# A nanobody against an RNA polymerase alpha C-terminal domain-containing protein

A lone tryptophan marks one end of a largely helical site on the target, an RNA polymerase alpha subunit C-terminal domain-containing protein from Chitinophagaceae. All structures and binding outcomes here were predicted, and none was measured.

Target sequence: MDRYAPDIIHIQRSIAHFDLKKCQALAGWLAGHIQAMEIDKQLYKVSIEQLNLSTRALHVLRYNDIITIGQLLKKAVNWDDIKVLKGAGEKVLNEIKQKVDELRQTQ

Starting nanobody: QVQLQESGGGLVQAGGSLRLSCAASGSSISRYYMGWYRQAPGKQRELVAVIINTVTSDADSVKGRFTISRDNAKNTVYLQMDSLRPEDTAVYYCNALPRVNPAENYWGQGTQVTVSS

Numbering runs sequentially along each chain and follows no antibody scheme. In the starting model, the nanobody's Tyr37, Asn95 and Asn105 hydrogen-bonded to target Gln35. Its Tyr33 and Val50 covered target Ile39, while Ile52 and Val55 of CDR2 lay against target Leu43 and Ile69, respectively. Framework Asp60 formed a salt bridge with target Lys45. Each round mutated the working design, the best nanobody up to that point.

## Round 1: R99Q

Arg99 in CDR3 hydrogen-bonded to the backbone of target Leu103. Changing it to glutamine was predicted to improve binding, and R99Q entered the working design. Gln99 rested on target Thr106, and nanobody Arg31 reached target Gln107, although nanobody Asn53 lost its bond to the backbone of target Glu102. A shorter, neutral side chain may have fitted better beside the target's C-terminal tail.

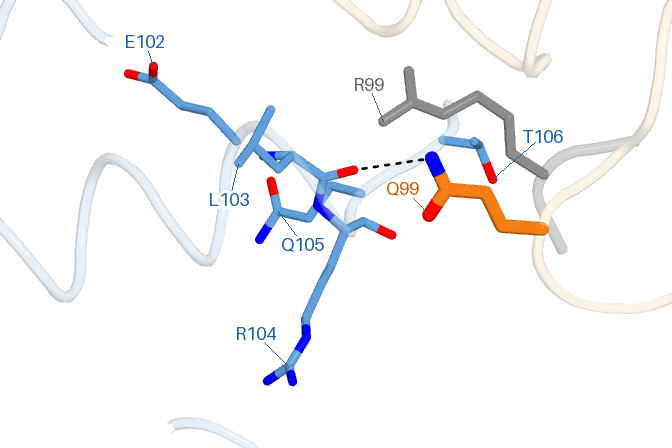
R99Q beside target Leu103 and Thr106, with the old side chain gray, the new one orange and target residues blue. Only one of the repeated predictions is pictured each time, with dashes for its possible hydrogen bonds; some don't hold up in repeat predictions, and the text doesn't count them.

## Round 2: V50S

Val50 in CDR2, which sat against target Ile39, became serine. The predicted effect was strongly negative, so valine stayed. Ser50 hydrogen-bonded to target Gln42, but that polar contact apparently could not repay the loss of hydrophobic cover over the isoleucine.

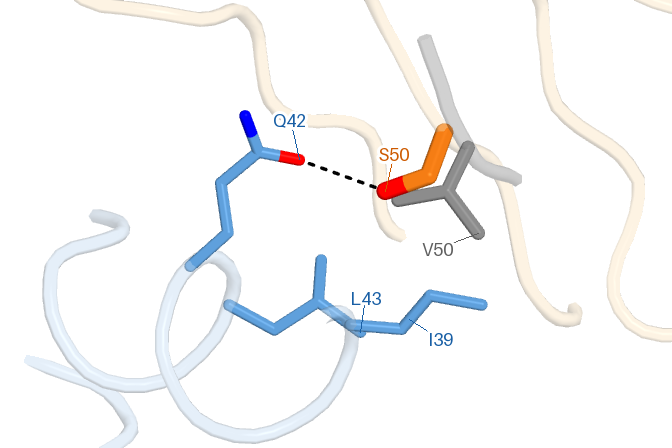
V50S with target Ile39, Gln42 and Leu43.

## Round 3: N105R

Arginine replaced CDR3 Asn105, a hydrogen-bond partner of target Gln35. Predicted binding was essentially unchanged, and the mutation was not kept. Arg105 lay against target Ala31, and nanobody Tyr37 gained packing with target Gln35, perhaps offsetting the missing bond.

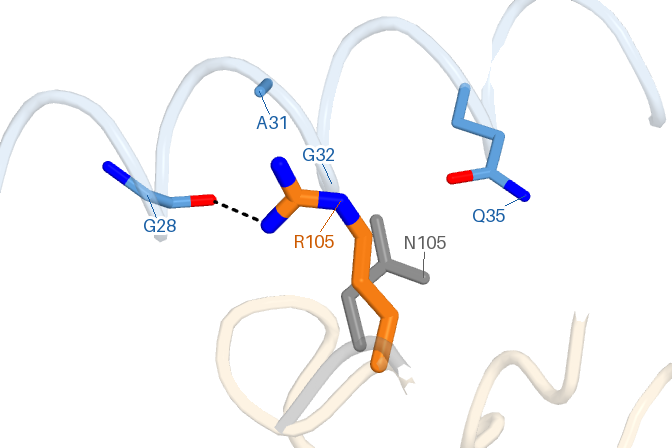
N105R near target Ala31 and Gln35.

## Round 4: V55T

Val55 in CDR2 touched target Ile69 and Leu103. Threonine in its place was predicted to impair binding severely and was dropped. Thr55 still met target Ile69 but no longer Leu103. Since valine and threonine are nearly the same shape, the likely cost was putting a hydroxyl among hydrophobic side chains.

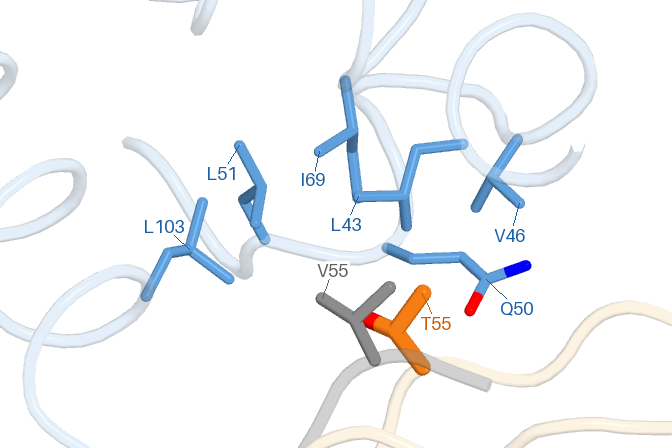
V55T among target Leu43, Val46, Ile69 and Leu103.

## Round 5: S30R

Ser30 in CDR1, which only grazed target Gln105, Thr106 and Gln107, became arginine. The predicted effect was neutral, and serine remained. Arg30 merely brushed target Gln105. Nanobody Arg31 let go of target Gln107, suggesting that this contact was worth little.

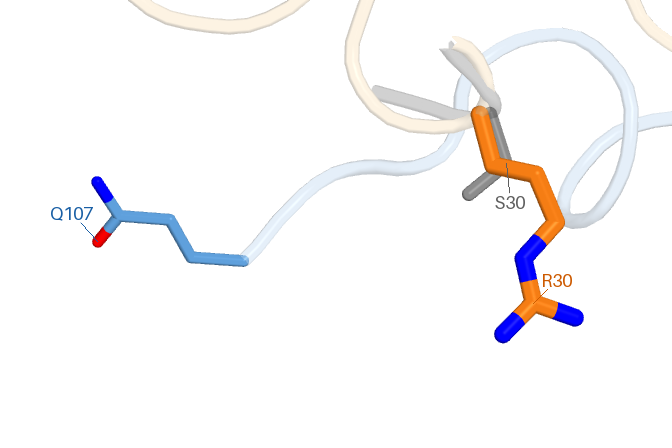
S30R near target Gln107.

## Round 6: V55Y

Tyrosine was tried at CDR2 Val55, against target Ile69 and Leu103. The predicted effect was negative, and the working design kept valine. The ring contacted target Leu43, Val46, Gln50, Leu51 and Leu103 but left Ile69, and the salt bridge from nanobody Asp60 to target Lys45 broke. Its bulk probably shifted the surrounding interface.

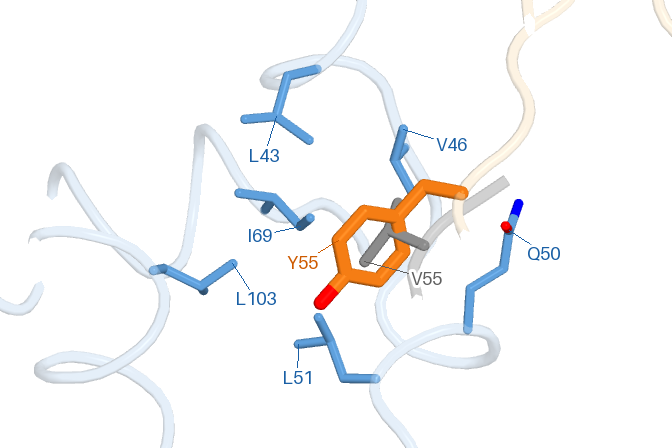
V55Y among target Leu43, Val46, Gln50, Leu51, Ile69 and Leu103.

## Round 7: S57T

Ser57 in CDR2 hydrogen-bonded to target Gln42. Threonine made no appreciable difference to predicted binding and was not adopted. Thr57 gave up the bond and leaned on target Val46, apparently an even trade.

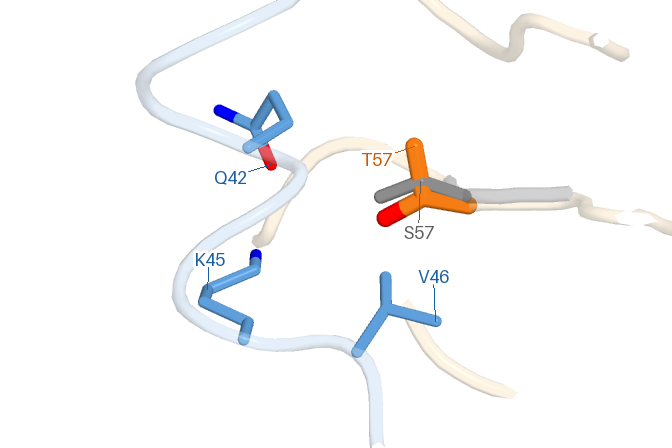
S57T beside target Gln42, Lys45 and Val46.

## Round 8: A59L

Ala59 in CDR2, in only glancing contact with target Gln42, became leucine. This was predicted to impair binding, so alanine stayed. Leu59 found no stable partner on the target, and the contacts do not explain the penalty.

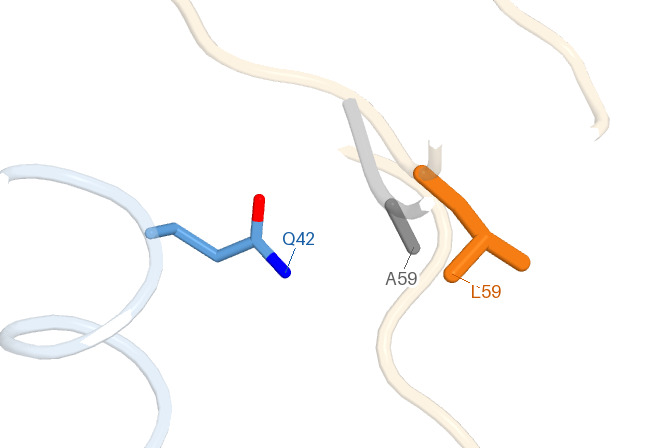
A59L near target Gln42.

## Round 9: T54L

Leucine replaced CDR2 Thr54, which lightly touched target Gln50. The predicted effect was negative, and the mutation was discarded. Leu54 touched that glutamine just as lightly, while CDR3 Pro102 and Ala103 lost contact with target His33 and Trp29, respectively. A small shift of the whole nanobody may have been responsible.

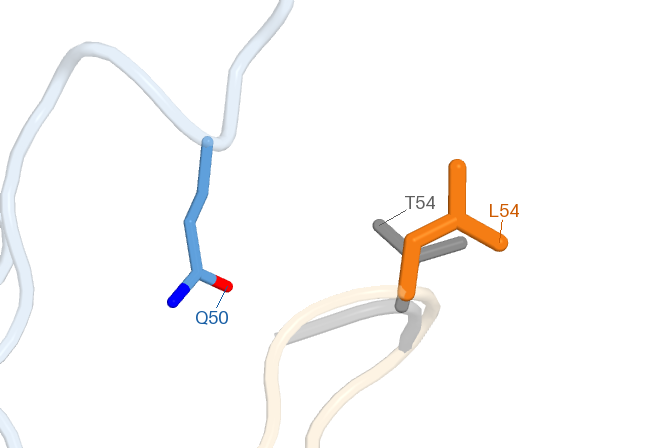
T54L beside target Gln50.

## Round 10: V50G

Glycine removed the side chain of CDR2 Val50, which covered target Ile39. Predicted binding suffered badly, and valine was retained. Gly50 made no lasting target contact, and nanobody Ile52 and Leu97 came away from target Leu43 and Gly32, respectively. The mutation probably left a hollow that loosened the packing around it.

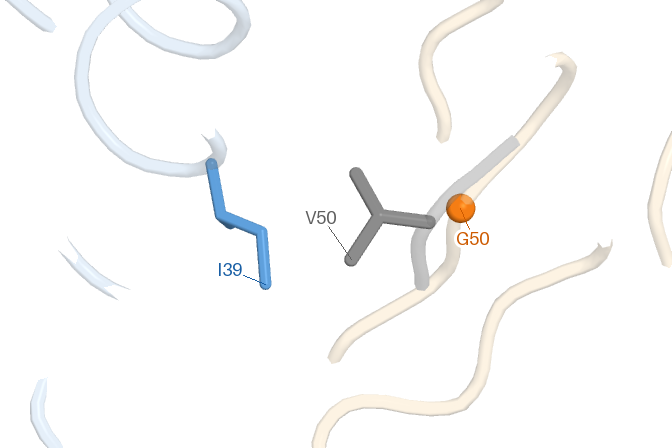
V50G opposite target Ile39.

## Round 11: I52W

Ile52 in CDR2 rested on target Leu43. With tryptophan there, the predicted effect was positive, and I52W joined R99Q in the working design. Trp52 spanned target Leu43, Leu103 and Gln105 and hydrogen-bonded to the Leu103 backbone. Nanobody Tyr33 also gained packing with target Ala36 and Leu43 and a hydrogen bond to Asp40. The indole seems to have suited this spot by offering both a broad hydrophobic face and an NH donor.

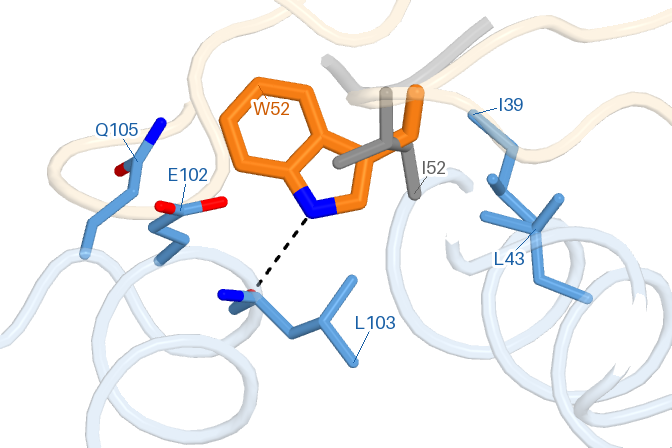
I52W with target Leu43, Leu103 and Gln105.

## Round 12: N95Q

Asn95 in CDR3, hydrogen-bonded to target Gln35, was lengthened to glutamine. The mutation was predicted to impair binding greatly and was rejected. Gln95 still bonded to target Gln35, but nanobody Tyr37 no longer did, and nanobody Trp52 lost its bond to the target backbone. The extra methylene likely upset a closely spaced polar network.

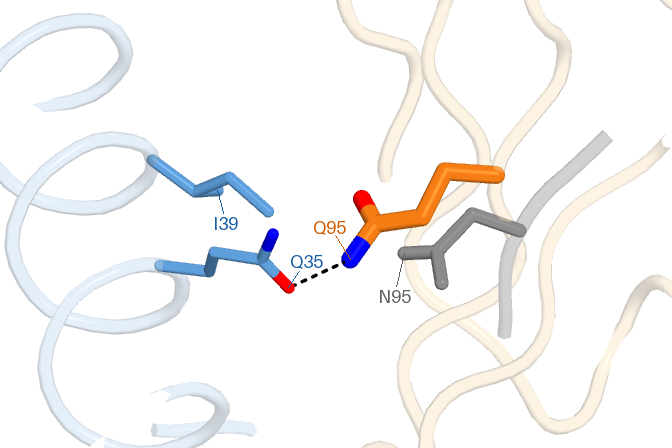
N95Q beside target Gln35 and Ile39.

## Round 13: P102E

Pro102 in CDR3 nestled against target Trp29, Gly32 and His33. Substituting glutamate had a strongly negative predicted effect, so proline stayed. The glutamate held no steady contact with the target, and nanobody Thr54 lost a hydrogen bond to the backbone of target Gln50. Proline probably supplied both a compact nonpolar surface and a stiffer loop.

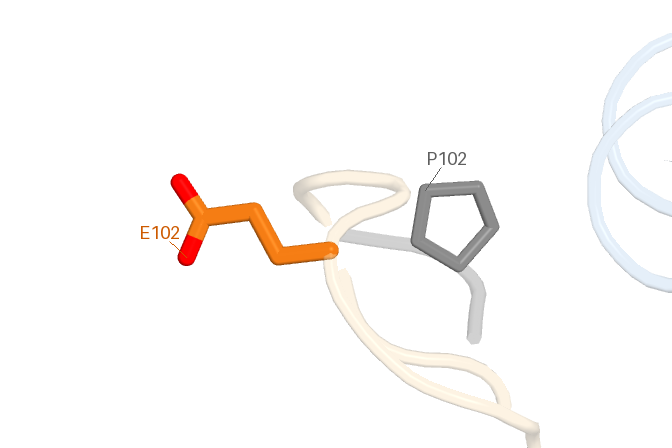
P102E, with the previous nanobody superimposed on the new pose.

## Round 14: S57A

Ser57 in CDR2, which both touched and hydrogen-bonded to target Gln42, was trimmed to alanine. Predicted binding held level, and the working design stayed as it was. Ala57 sat against target Gln42 and Leu43. As with threonine, packing seemed able to stand in for the hydrogen bond.

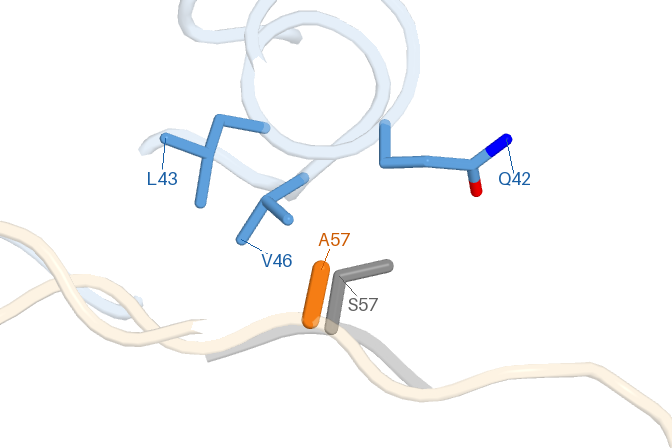
S57A with target Gln42, Leu43 and Val46.

## Round 15: D58S

Serine replaced CDR2 Asp58, which scarcely reached target Gln42. The predicted effect was negligible, and aspartate remained. Ser58 made the same marginal contact, suggesting that the charge here mattered little.

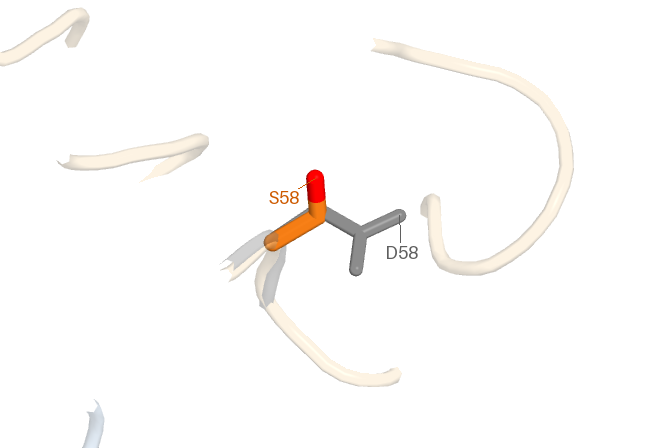
D58S, with no target residue near enough to be shown.

## Round 16: T54W

Thr54 in CDR2 by now hydrogen-bonded to the backbone of target Gln50 and lay against target Asn52. Tryptophan here was predicted to impair binding sharply and was not kept. Trp54 preserved the bond and reached target Leu51, Lys99, Glu102 and Leu103, but nanobody Trp52 and Asn53 lost their packing with target Gln105 and Leu103, respectively. The ring may have crowded its neighbours, and the leucine result also suggested a preference for a small residue.

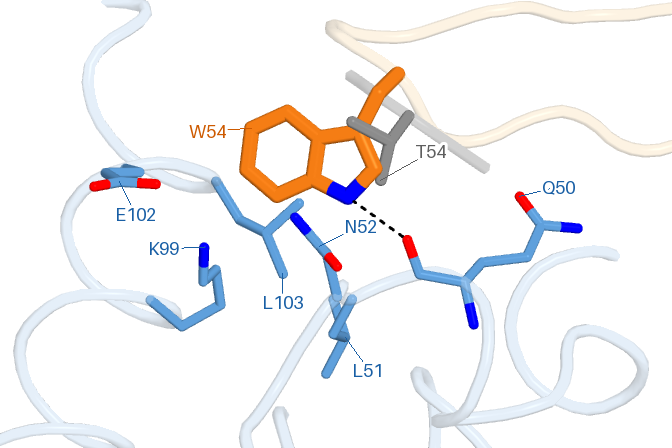
T54W among target Gln50, Leu51, Lys99, Glu102 and Leu103.

## Round 17: A103G

Ala103 in CDR3, resting on target Trp29, became glycine. The predicted effect was negative, and alanine was retained. Gly103 only skimmed target Gly28 and Trp29, and some CDR2 contacts fell away too. Losing the methyl group probably cost packing against the indole and made the loop more flexible.

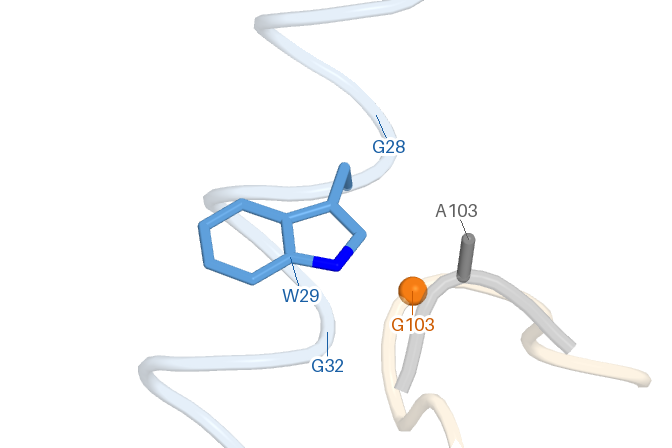
A103G beside target Gly28, Trp29 and Gly32.

## Round 18: V50H

Histidine took the place of CDR2 Val50, now in contact with target Ile39 and Leu43. It was predicted to impair binding heavily, and valine stayed. The complex could not be modelled reliably, so there were no contacts to interpret. Taken with serine and glycine, the result pointed to a need for a compact hydrophobic side chain.

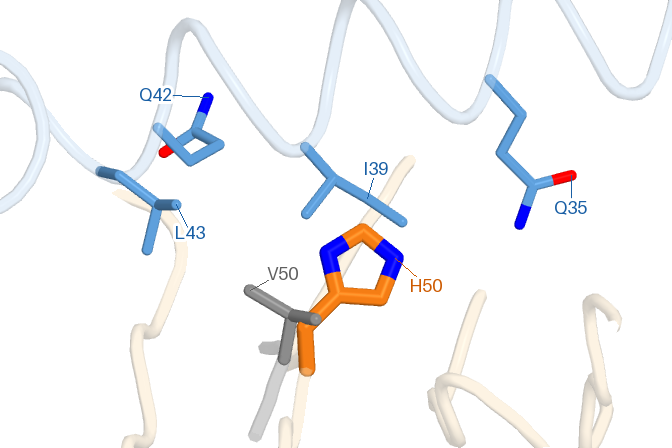
V50H with target Gln35, Ile39, Gln42 and Leu43.

## Round 19: P98N

Pro98 in CDR3 had no persistent contact with the target. Asparagine there was predicted to improve binding, and P98N was carried forward. Asn98 itself only brushed target Gln105, but nanobody Val100 now settled against that residue. The benefit was probably indirect, with removal of the proline letting the loop adjust.

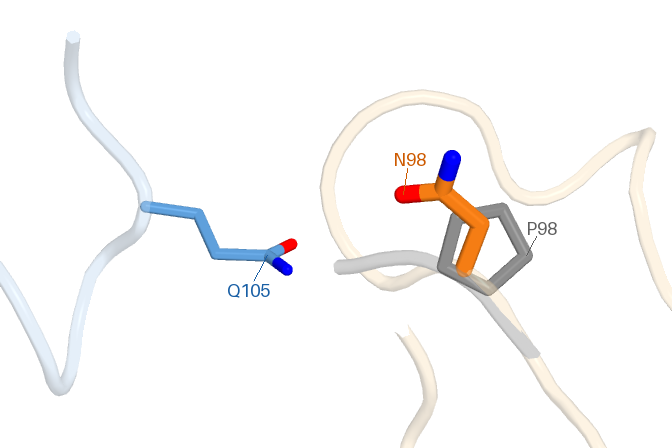
P98N near target Gln105.

## The final design

The best design overall combined R99Q, I52W and P98N. It was predicted to bind far better than the starting nanobody, and its interface was modelled with confidence.

Final nanobody: QVQLQESGGGLVQAGGSLRLSCAASGSSISRYYMGWYRQAPGKQRELVAVIWNTVTSDADSVKGRFTISRDNAKNTVYLQMDSLRPEDTAVYYCNALNQVNPAENYWGQGTQVTVSS

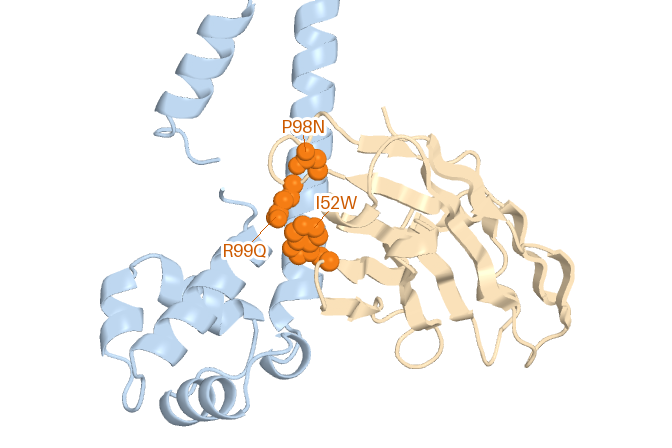
The final complex, with the target pale blue, the nanobody pale orange and the side chains changed by I52W, P98N and R99Q as orange spheres.

## What this target wants from a binder

The predictions favor well-fitted hydrophobic cover over target Ile39, Leu43, Ile69 and Leu103. On the nanobody, that means valines at positions 50 and 55, Tyr33 alongside, and a tryptophan at 52 that can also bond to the target backbone. Around target Gln35, they favor the spacing of nanobody Tyr37 and Asn95, and at target Trp29, the small nonpolar pair Pro102 and Ala103 of CDR3. Near the target's tail, that loop fared better with asparagine at 98 and glutamine at 99. Nanobody positions 30, 57, 58 and 105 tolerated the substitutions tried.

The models argue against polar residues or glycine at nanobody position 50, threonine or tyrosine at 55, larger side chains at 54, 59 or 95, glutamate at 102 and glycine at 103. They favor added bulk only where it leaves the neighbouring interactions intact.